User: The target is an endonuclease from Thermoplasmata; the chain shown may be one domain of it. Target sequence: MKGTYILLMFLNLDKSIRIGKLGDMQFRNGWYVYIGSALNSLEGRIKRHLRSEKNHHWHIDFFSDHAKIKNVFFKEGTVKEECNVAHSFLESFDMVPNFGCSDCSCKSHLYVGEKTSFESIIENLQFEEFLQ
The starting binder is a nanobody, numbered sequentially along the chain shown. Starting sequence: QVQLQESGGGLVQAGGSLRLSCTYSGQTSRIRLMGWFRQAPGKERETVATISKRGFVTQYADAVKGRFTISRDNAKDTVYLEMNSLKPEDTAVYYCASSSGSRYDDEFDNWGQGTQVTVSS

Backbone model:
Amino acid sequence: MKGTYILLMFLNLDKSIRIGKLGDMQFRNGWYVYIGSALNSLEGRIKRHLRSEKNHHWHIDFFSDHAKIKNVFFKEGTVKEECNVAHSFLESFDMVPNFGCSDCSCKSHLYVGEKTSFESIIENLQFEEFLQ
Amino acid sequence: QVQLQESGGGLVQAGGSLRLSCTYSGQTSRIRLMGWFRQAPGKERETVATISKRGFVTQYADAVKGRFTISRDNAKDTVYLEMNSLKPEDTAVYYCASSSGSRYDDEFDNWGQGTQVTVSS
């Protein structure tokens, strides 16, 4: 299954987190969304993010050591729409600069804002909740 | 069009402190990121610190981490750089900048005129 996914995450304390080659970044406590895609296996990619034991390969791996994944959403598709989805969040929320952007033209794939505002956008984009 | 005006520079002894201010005006609704940069004579301009639109995310250059603090007051349309434990190597012209470009442009595209900070030993 191919498609785009969103991790709804909560950081319960202000934290300084080293995000790979981006260096140390200061994050205020609050709600975050991460937007990613999988061109081969949505389920495999999502399950990797949900594991507590993993090698740190992507920026999100470093962040998820500190922020808890509360919900996962996905949208099945045959065309990669990751940057278009990320842009929907850029309009309304603070971005974490250059996060997850090694192979795309987006400014960021990690955003901070209010839980209910995030949920409203996720619903309007017709994402489904991933259960298990 | 975003206009940026720095203030607060000057001469200070090593170990001292300064607070820089940057007021911004014009079409500010599209600003995504604000930052402080510096350029010493004969050196390339370098990032000092950045702050997101609502202040939720900040980042610092390694050389200033723990000594400098970036903050903003959106009610006053102002970004600050609090500079403590100053060293002679902090001597530079300090610039305020904003990033507000298109969906595909994340470079800082608006710049102030700069304010001189000189740290004597």
């Amino acid at each position: 299954m191919k498609g785009t996914y969103i991790l709804l995450m909560f950081l319960n304390l202000d934290k300084s987190i080293r995000i790979g080659k981006l260096g140390d970044m200061q994050f205020r406590n609050g709600w975050y969304v991460y937007i990613g895609s999988a061109l081969n296996s949505l389920e495999g990619r999502i399950k990797r993010h949900l594991r507590s034991e993993k090698n740190h390969h992507w920026h999100i791996d470093f962040f998820s050591d500190h922020a808890k994944i509360k919900n996962v959403f996905f949208k099945e598709g045959t065309v990669k729409e990751e940057c278009n989805v990320a842009h929907s969040f850029l309009e309304s929320f603070d971005m974490v600069p250059n996060f997850g952007c090694s192979d795309c033209s987006c400014k960021s794939h990690l955003y901070v804002g209010e839980k209910t505002s995030f949920e409203s956008i996720i619903e309007n984009l017709q994402f489904e909740e991933f259960l298990q | 069009q975003v206009q940026l005006q720095e203030s607060g520079g000057g001469l200070v002894q090593a170990g001292g402190s300064l607070r820089l201010s940057c007021t911004y005006s014009g079409q500010t609704s599209r600003i995504r990121l604000m930052g402080w940069f510096r350029q010493a004579p004969g050196k390339e301009r370098e990032t000092v610190a950045t702050i997101s639109k609502r202040g939720f995310v900040t980042q610092y250059a390694d050389a200033v981490k723990g000594r400098f603090t970036i903050s903003r007051d959106n009610a006053k349309d102002t970004v600050y750089l609090e500079m403590n434990s100053l060293k002679p190597e902090d001597t530079a012209v300090y610039y305020c900048a904003s990033s507000s470009g298109s969906r595909y442009d994340d470079e800082f595209d608006n710049w102030g005129q700069g304010t001189q900070v000189t740290v004597s030993s």
How does it sit on the target?

Reply: Everything here, structures and outcomes alike, is computed; nothing has been measured in a laboratory. In the model, the second binding loop (CDR2) does most of the work. The backbones of binder Phe56 and Thr58 pair with the backbones of target Arg28 and Gln26. Binder Ser52, Arg54, Gly55 and Phe56 all hydrogen-bond to target Asp94, and Arg54 also forms a salt bridge with target Glu114. Binder Val57 rests on target Val96, and the side chain of Gln59 reaches the backbone of target Leu22. From CDR1, Leu33 covers target Pro97. CDR3 lies near target Lys107, and framework Lys65 pairs with target Asp24.

User: I'd welcome your opinion on trial 1: do Gly55 to Ser, Gly101 to Phe and Ser102 to Leu, made together, push the affinity of the binder up or down?

Reply: Down, by a large margin, is the prediction, so the parent stays as it is. Gly55's backbone bonds to target Arg28 and Asp94, Ser102's backbone bonds to target Lys107, and Gly101 only grazes that lysine. With the changes, the model finds no placement it trusts, so there are no new contacts to read. Perhaps side chains in place of the two glycines crowd the interface, but the trial can't say which change does the harm.

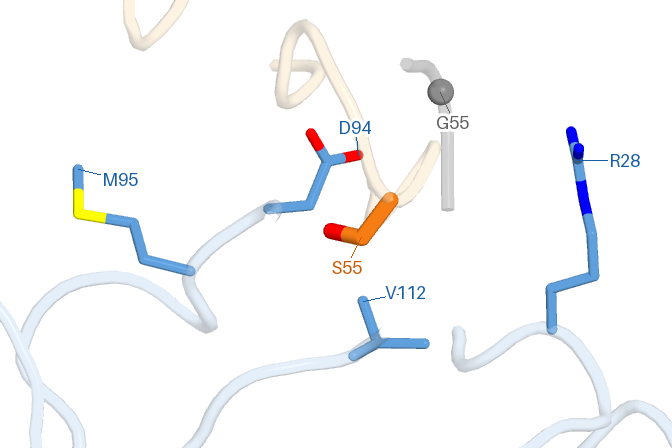
Gly55 to Ser, with the old side chain gray, the new one orange and target Arg28, Asp94, Met95 and Val112 blue; the variant is laid onto the earlier design's pose. These views use one predicted model apiece and draw its polar contacts as dashes; the description keeps to bonds found in a majority of the models.

User: Trial 2: say we engineer Phe56 to Leu and Val57 to Lys into the binder. Gain, loss, or no real change in binding?

Reply: A large predicted loss, and the parent is kept. In CDR2, Phe56 lies against target Arg28 and Val112, while Val57 touches target Val96. The variant has no dependable pose. One likely problem is Lys57, which puts a charge where a nonpolar side chain met a nonpolar partner. Leu56 also gives up an aromatic ring, and the two effects can't be separated.

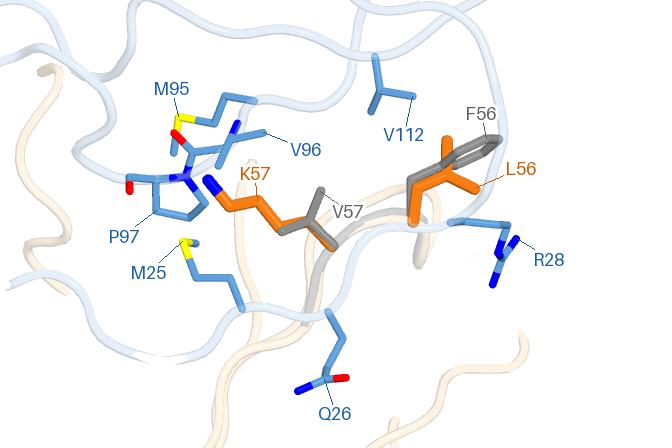
Phe56 to Leu and Val57 to Lys, laid onto the earlier design's pose, with target Met25, Gln26, Arg28, Met95, Val96, Pro97 and Val112.

User: For trial 3 I need a short answer: what is the expected effect on binding of Ser52 to Thr, Phe56 to Asp and Thr58 to Asn?

Reply: Expected to diminish binding, and strongly; the parent stands. Ser52 bonds to target Asp94, Phe56 lies beside the same residue, and Thr58 pairs with target Gln26 through its backbone. None of these contacts can be confirmed in the variant, whose placement is unreliable. Asp56 is a plausible culprit, since it sets a negative charge near target Asp94, but it isn't tested alone.

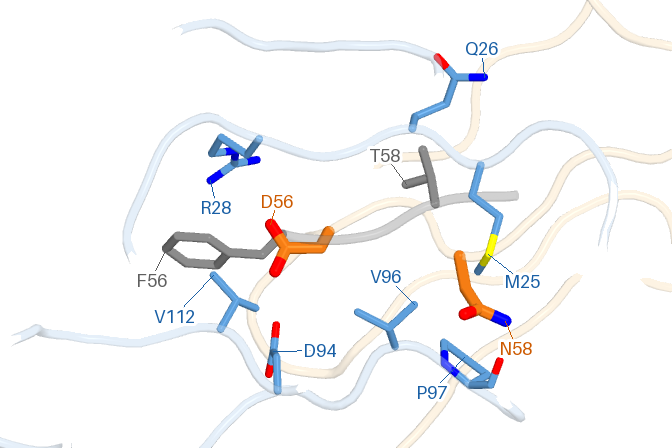
Phe56 to Asp and Thr58 to Asn, laid onto the earlier design's pose, with target Met25, Gln26, Arg28, Asp94, Val96, Pro97 and Val112.

User: In trial 4, would Ser52 to Gly with Arg54 to Lys tighten or loosen the grip on the target?

Reply: Loosen it, with a large predicted drop, so neither change is carried forward. In the parent, Ser52 hydrogen-bonds to target Asp94, and Arg54 lies on that residue while pairing with target Glu114. The variant yields no pose worth reading. Lys54 keeps the positive charge, so lost charge isn't the explanation. Gly52 has no side chain to bond with target Asp94, which may matter more.

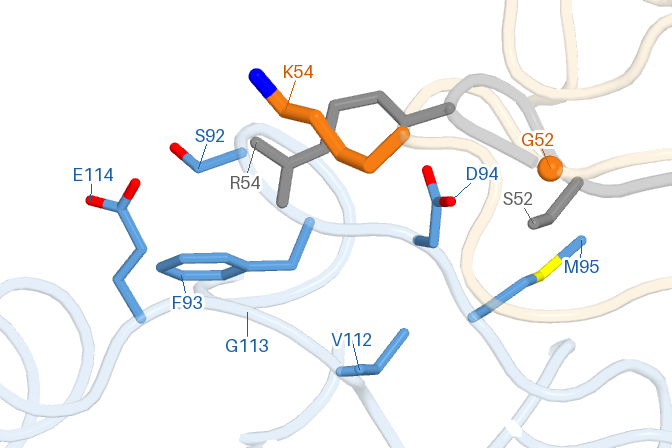
Arg54 to Lys and Ser52 to Gly, with target Ser92, Phe93, Asp94, Met95, Val112, Gly113 and Glu114.

User: Trial 5 combines Ser52 to Arg, Arg54 to Asn and Gly55 to Trp. Does that push affinity up or down?

Reply: Down, again by a wide predicted margin, and the parent is unchanged. All three positions sit in CDR2 and contact target Asp94. With them replaced, the model can't settle on a binding mode. A likely difficulty is Trp55, a very large side chain where glycine had none, though the other two changes may contribute.

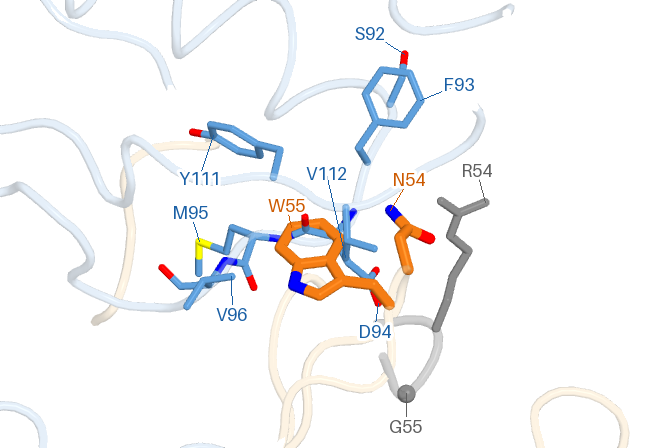
Gly55 to Trp and Arg54 to Asn, laid onto the earlier design's pose, with target Ser92, Phe93, Asp94, Met95, Val96, Tyr111 and Val112.

User: Trial 6 is a single change, Lys53 to Arg. Gain, loss, or no real change?

Reply: No real change is predicted, so the parent keeps Lys53. That lysine, in CDR2, has only a faint contact with target Asp94. Arg53 spreads light contact over target residues Leu90 to Asp94 without a firm bond. Both side chains are positively charged, which fits the similar result.

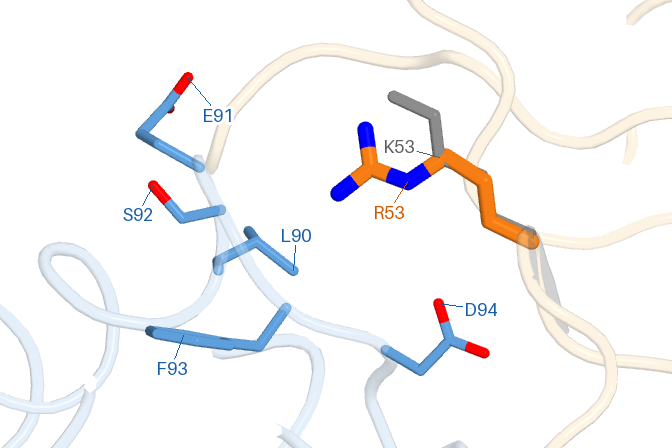
Lys53 to Arg, with target Leu90, Glu91, Ser92, Phe93 and Asp94.

User: Trial 7 pairs Lys53 to Arg with Arg54 to Phe. What is the expected effect on binding?

Reply: Expected to enhance binding, by a clear step, and both changes enter the new parent. Arg54 gives up its salt bridge with target Glu114, but Phe54 lies against target Phe93 and Asp94 and keeps the backbone bond to Asp94. Arg53 now hydrogen-bonds to the backbone of target Glu91. Since Arg53 alone is about neutral, Phe54 probably matters most, perhaps through aromatic contact with target Phe93, although the pair may work together.

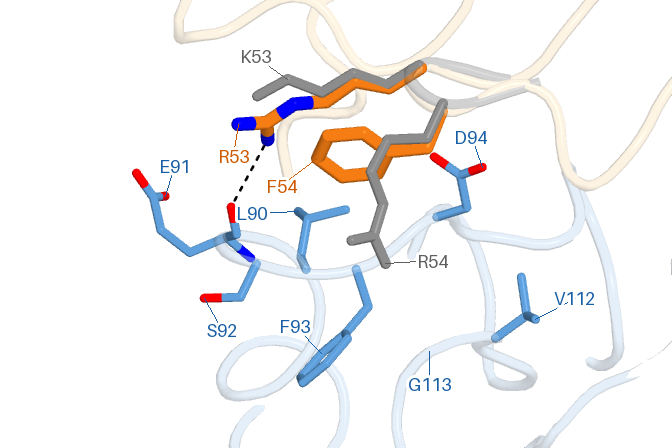
Arg54 to Phe and Lys53 to Arg, with target Leu90, Glu91, Ser92, Phe93, Asp94, Val112 and Gly113.

User: Trial 8: would Leu33 to Phe tighten or loosen the grip?

Reply: Loosen it, with a large predicted loss from this one change; the parent keeps Leu33. In CDR1, Leu33 covers target Pro97. Phe33 is also nonpolar, so polarity doesn't account for the drop. The variant lacks a trustworthy pose, and the contacts leave the cause open.

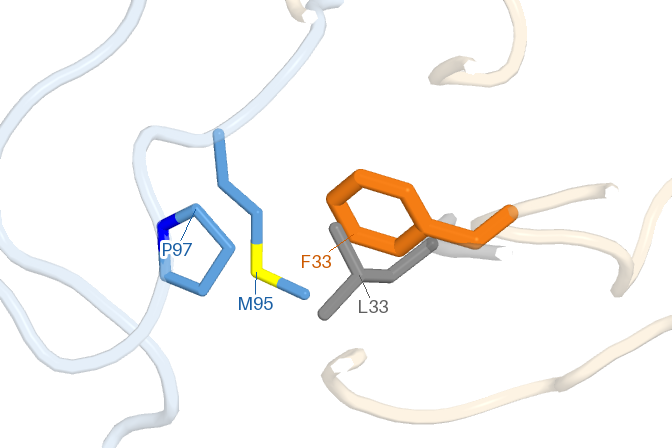
Leu33 to Phe, with target Met95 and Pro97.

User: Your opinion on trial 9, please: do Leu33 to Gly, Phe56 to Tyr and Glu107 to Thr push affinity up or down?

Reply: Down, and far down, according to the prediction, so the parent is retained. Leu33 covers target Pro97, Phe56 sits among target Arg28, Asp94 and Val112, and Glu107 in CDR3 lies loosely near target Lys107. No reliable arrangement survives. Gly33 removes the nonpolar side chain facing the proline, a reasonable suspect, but the trial can't assign blame.

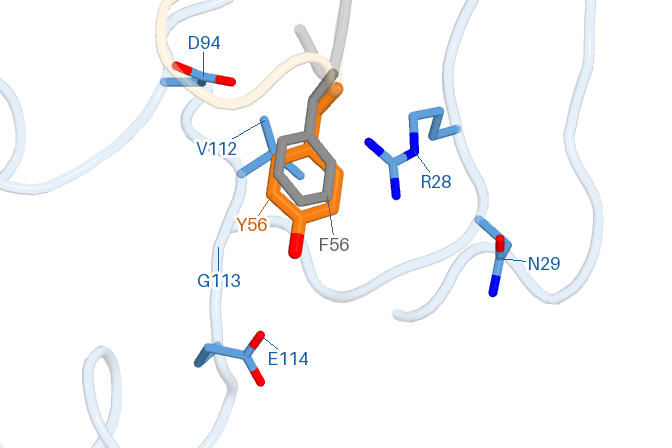
Phe56 to Tyr, with target Arg28, Asn29, Asp94, Val112, Gly113 and Glu114.

User: Say trial 10 brings in Thr58 to Asn, Tyr104 to His and Asp106 to Glu. Gain, loss, or no real change?

Reply: Loss, and a large one in the prediction; the parent holds. Thr58 pairs backbone to backbone with target Gln26, Tyr104 in CDR3 rests on target Ser105, and Asp106 is only loosely near target Lys107. Glu106 preserves the negative charge, so it seems the mildest of the three. With no credible pose, the contacts don't show which change is responsible.

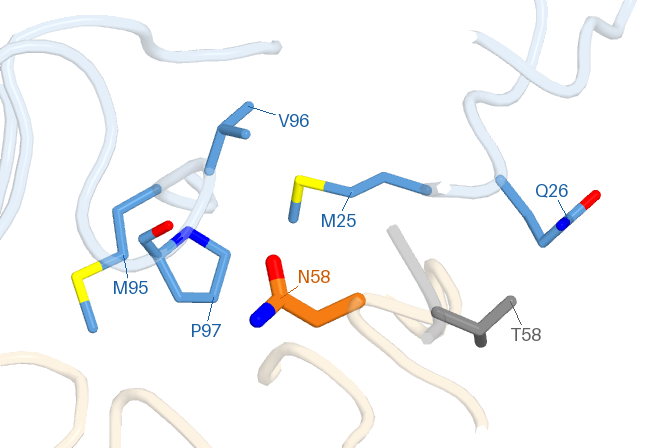
Thr58 to Asn, laid onto the earlier design's pose, with target Met25, Gln26, Met95, Val96 and Pro97.

User: And trial 11, with Arg32 to Tyr, Thr58 to Asn and Gln59 to Leu: what is the expected effect?

Reply: Expected to diminish binding severely, leaving the parent in place. Arg32, in CDR1, forms a salt bridge with target Glu91 and bonds to the backbone of target Leu90. Gln59's side chain bonds to the backbones of target Leu22 and Asp24. Tyr32 lacks the positive charge and Leu59 can't hydrogen-bond through its side chain, so lost polar partners may explain the failure. The binding mode is too uncertain to check, and Asn58 may also play a part.

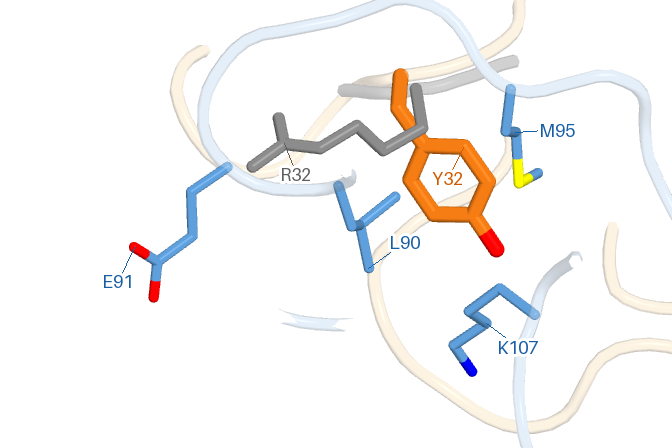
Arg32 to Tyr, with target Leu90, Glu91, Met95 and Lys107.

User: Trial 12 joins Phe54 to Tyr, Gln59 to Val and Gly101 to Arg. Does it tighten or loosen the grip?

Reply: Loosen it, by a large predicted amount, and the parent is kept. Phe54 lies on target Phe93 and Asp94, Gln59 bonds to the target backbone, and Gly101 skims target Leu90 and Lys107. The variant can't be placed with confidence. Arg101 brings a positive charge towards target Lys107, a possible source of repulsion, but Tyr54 and Val59 can't be cleared or blamed.

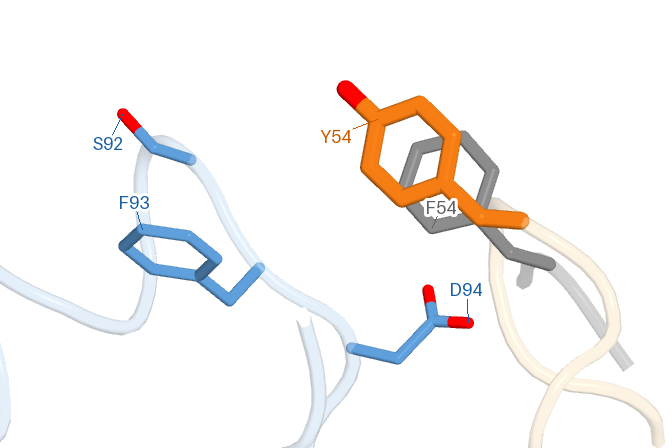
Phe54 to Tyr, with target Ser92, Phe93 and Asp94.

User: Trial 13 makes Phe56 to Tyr alone. Up or down?

Reply: Up, by a clear predicted step, so Tyr56 joins the parent. Tyr56 keeps everything Phe56 had: backbone pairing with target Arg28, a backbone bond to target Asp94, and contact with Arg28, Asp94 and Val112. The listed contacts therefore don't explain the gain. The added hydroxyl may suit these charged neighbors. The result also suggests that trial 9 failed because of its other changes.

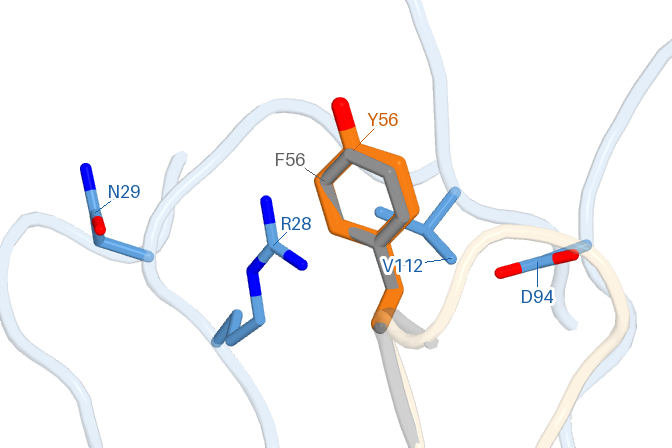
Phe56 to Tyr, with target Arg28, Asn29, Asp94 and Val112.

User: Say we engineer Thr58 to Leu and Glu107 to Gln for trial 14. Gain, loss, or no real change?

Reply: A large loss is predicted, and the parent stays put. Thr58 pairs with the backbone of target Gln26, while Glu107 lies loosely near target Lys107. The model offers no firm pose for the variant. Gln107 gives up a negative charge near that lysine, which may hurt, but the contact was slight and Leu58 could equally be at fault.

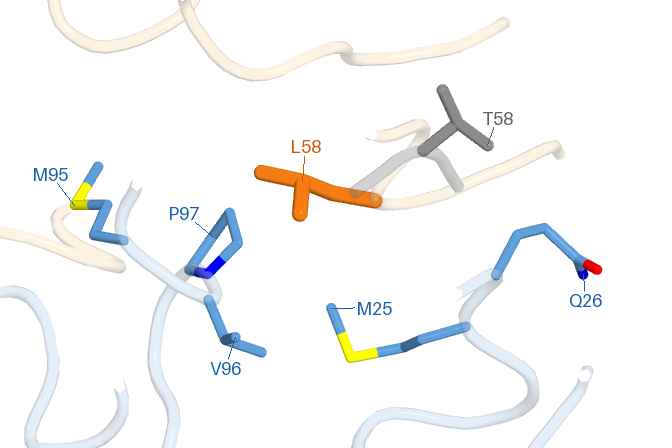
Thr58 to Leu, laid onto the earlier design's pose, with target Met25, Gln26, Met95, Val96 and Pro97.

User: What is the expected effect of trial 15, Arg53 to Asn with Thr58 to Ser?

Reply: Expected to diminish binding, plainly but not drastically; the parent remains. This time the pose is readable. Asn53 keeps the backbone bond to target Asp94 but loses the side-chain bond to the backbone of target Glu91, probably because it is shorter. Ser58 keeps its pairing with target Gln26. Binder Arg103 gains contact with target His87, which evidently doesn't compensate.

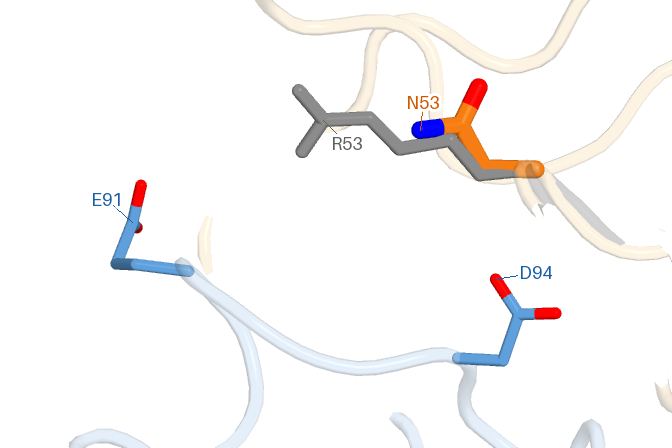
Arg53 to Asn, with target Glu91 and Asp94.

User: Would trial 16, Tyr56 to Phe, Thr58 to Arg and Gly101 to Leu, tighten or loosen the grip?

Reply: Loosen it, with a plain predicted drop, so the parent keeps Tyr56, Thr58 and Gly101. Phe56 and Arg58 hold the same listed contacts as before, and Leu101 even gains contact with target Met95 and Lys107. Extra contact isn't enough here. Losing the Tyr56 hydroxyl probably contributes, since trial 13 isolates its benefit; the share of the other two is unknown.

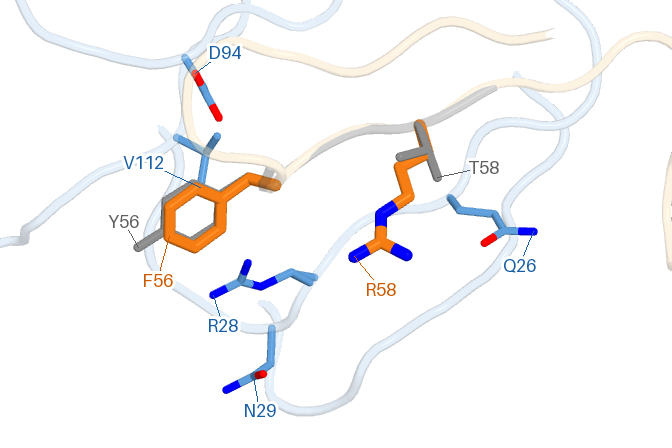
Tyr56 to Phe and Thr58 to Arg, with target Gln26, Arg28, Asn29, Asp94 and Val112.

User: Trial 17 takes Leu33 to Val, Arg103 to Leu and Asp105 to Glu. Up or down, in your opinion?

Reply: Up, by a clear predicted step, and all three changes enter the parent. Val33 still covers target Pro97, though it leaves Met95, which binder Arg32 now touches. In CDR3, Arg103 had rested on target Ser105; Leu103 instead meets target Pro97 and makes a backbone bond to target Asn98. Binder Tyr104 also reaches Asn98. Residue 105 has no steady target contact before or after. Nonpolar Leu103 against proline is a likely help, but the three changes aren't separated.

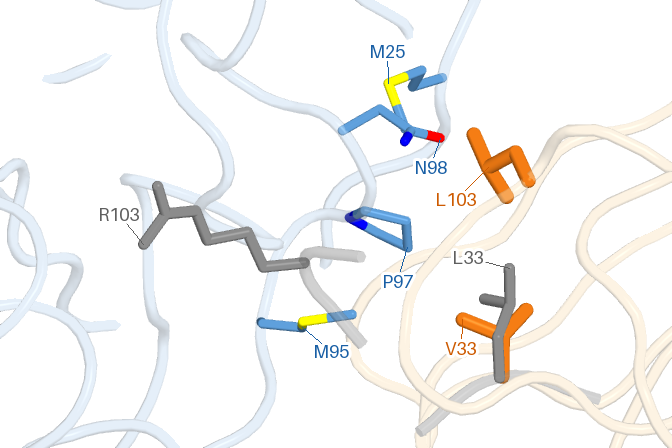
Arg103 to Leu and Leu33 to Val, with the old binder laid onto the new pose and target Met25, Met95, Pro97 and Asn98.

User: Trial 18 tries Val33 to Phe with Thr58 to Met. Gain, loss, or no real change?

Reply: No real change is predicted, so the parent keeps Val33 and Thr58. Phe33 touches target Met95 and Pro97, and Met58 adds contact with target Gln26 and Arg28 while keeping its backbone pairing. Elsewhere, Arg32 loses Met95 and Gln59 loses its bond to the backbone of target Asp24. These gains and losses may roughly cancel. Phe33 is tolerated here, unlike in trial 8, and the contacts don't settle why.

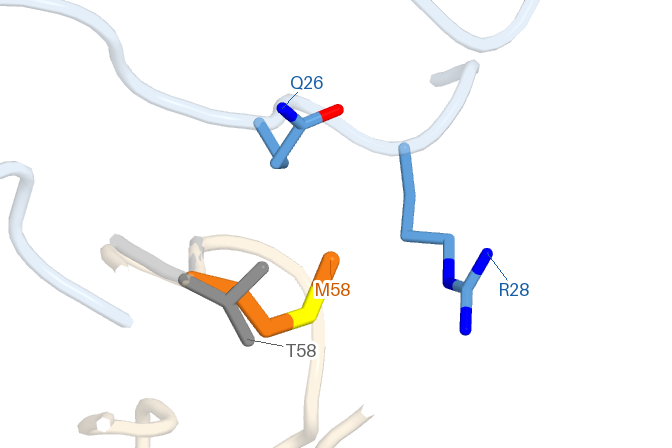
Thr58 to Met, with target Gln26 and Arg28.

User: Which design is the overall best, and what does it teach about this target?

Reply: The best is the parent from trial 17, carrying Leu33 to Val, Lys53 to Arg, Arg54 to Phe, Phe56 to Tyr, Arg103 to Leu and Asp105 to Glu. It is predicted to be far better than the start, with moderate confidence in its interface. Final sequence: QVQLQESGGGLVQAGGSLRLSCTYSGQTSRIRVMGWFRQAPGKERETVATISRFGYVTQYADAVKGRFTISRDNAKDTVYLEMNSLKPEDTAVYYCASSSGSLYEDEFDNWGQGTQVTVSS

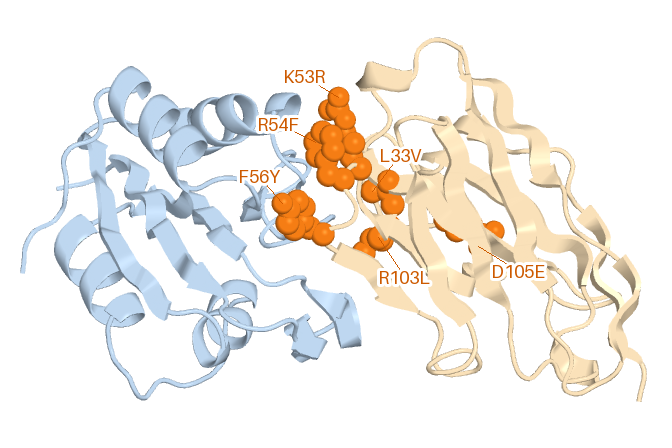
The whole final complex, with the target pale blue, the binder pale orange and the side chains that differ from the start shown as orange spheres.

User: So what does this target want from a binder?

Reply: The predictions favor a CDR2 strand paired with target Gln26 and Arg28, with its neighbors gathered around target Asp94. Position 56 wants an aromatic, and Tyr is favored over Phe; Leu and Asp appear only in failing combinations. Phe54 suits the surface at target Phe93. Arg53 is preferable for its reach to target Glu91, though alone it is no better than Lys.

Keep Ser52, Gly55 and Gln59, because every combination replacing them falls sharply. Thr58 is the safe choice: Asn and Leu accompany large losses, Ser and Arg plain ones, and Met no real change, but none is tested alone. Arg32 offers a positive charge to target Glu91, as Lys65 does to target Asp24, though Lys65 is never varied.

Near target Pro97, the predictions favor modest nonpolar side chains, Val33 and Leu103, with the caveat that they arrive together. Phe33 depends on its surroundings. Avoid a charge at position 57 and side chains at Gly101, both seen only in losing combinations. More contact doesn't by itself mean tighter predicted binding.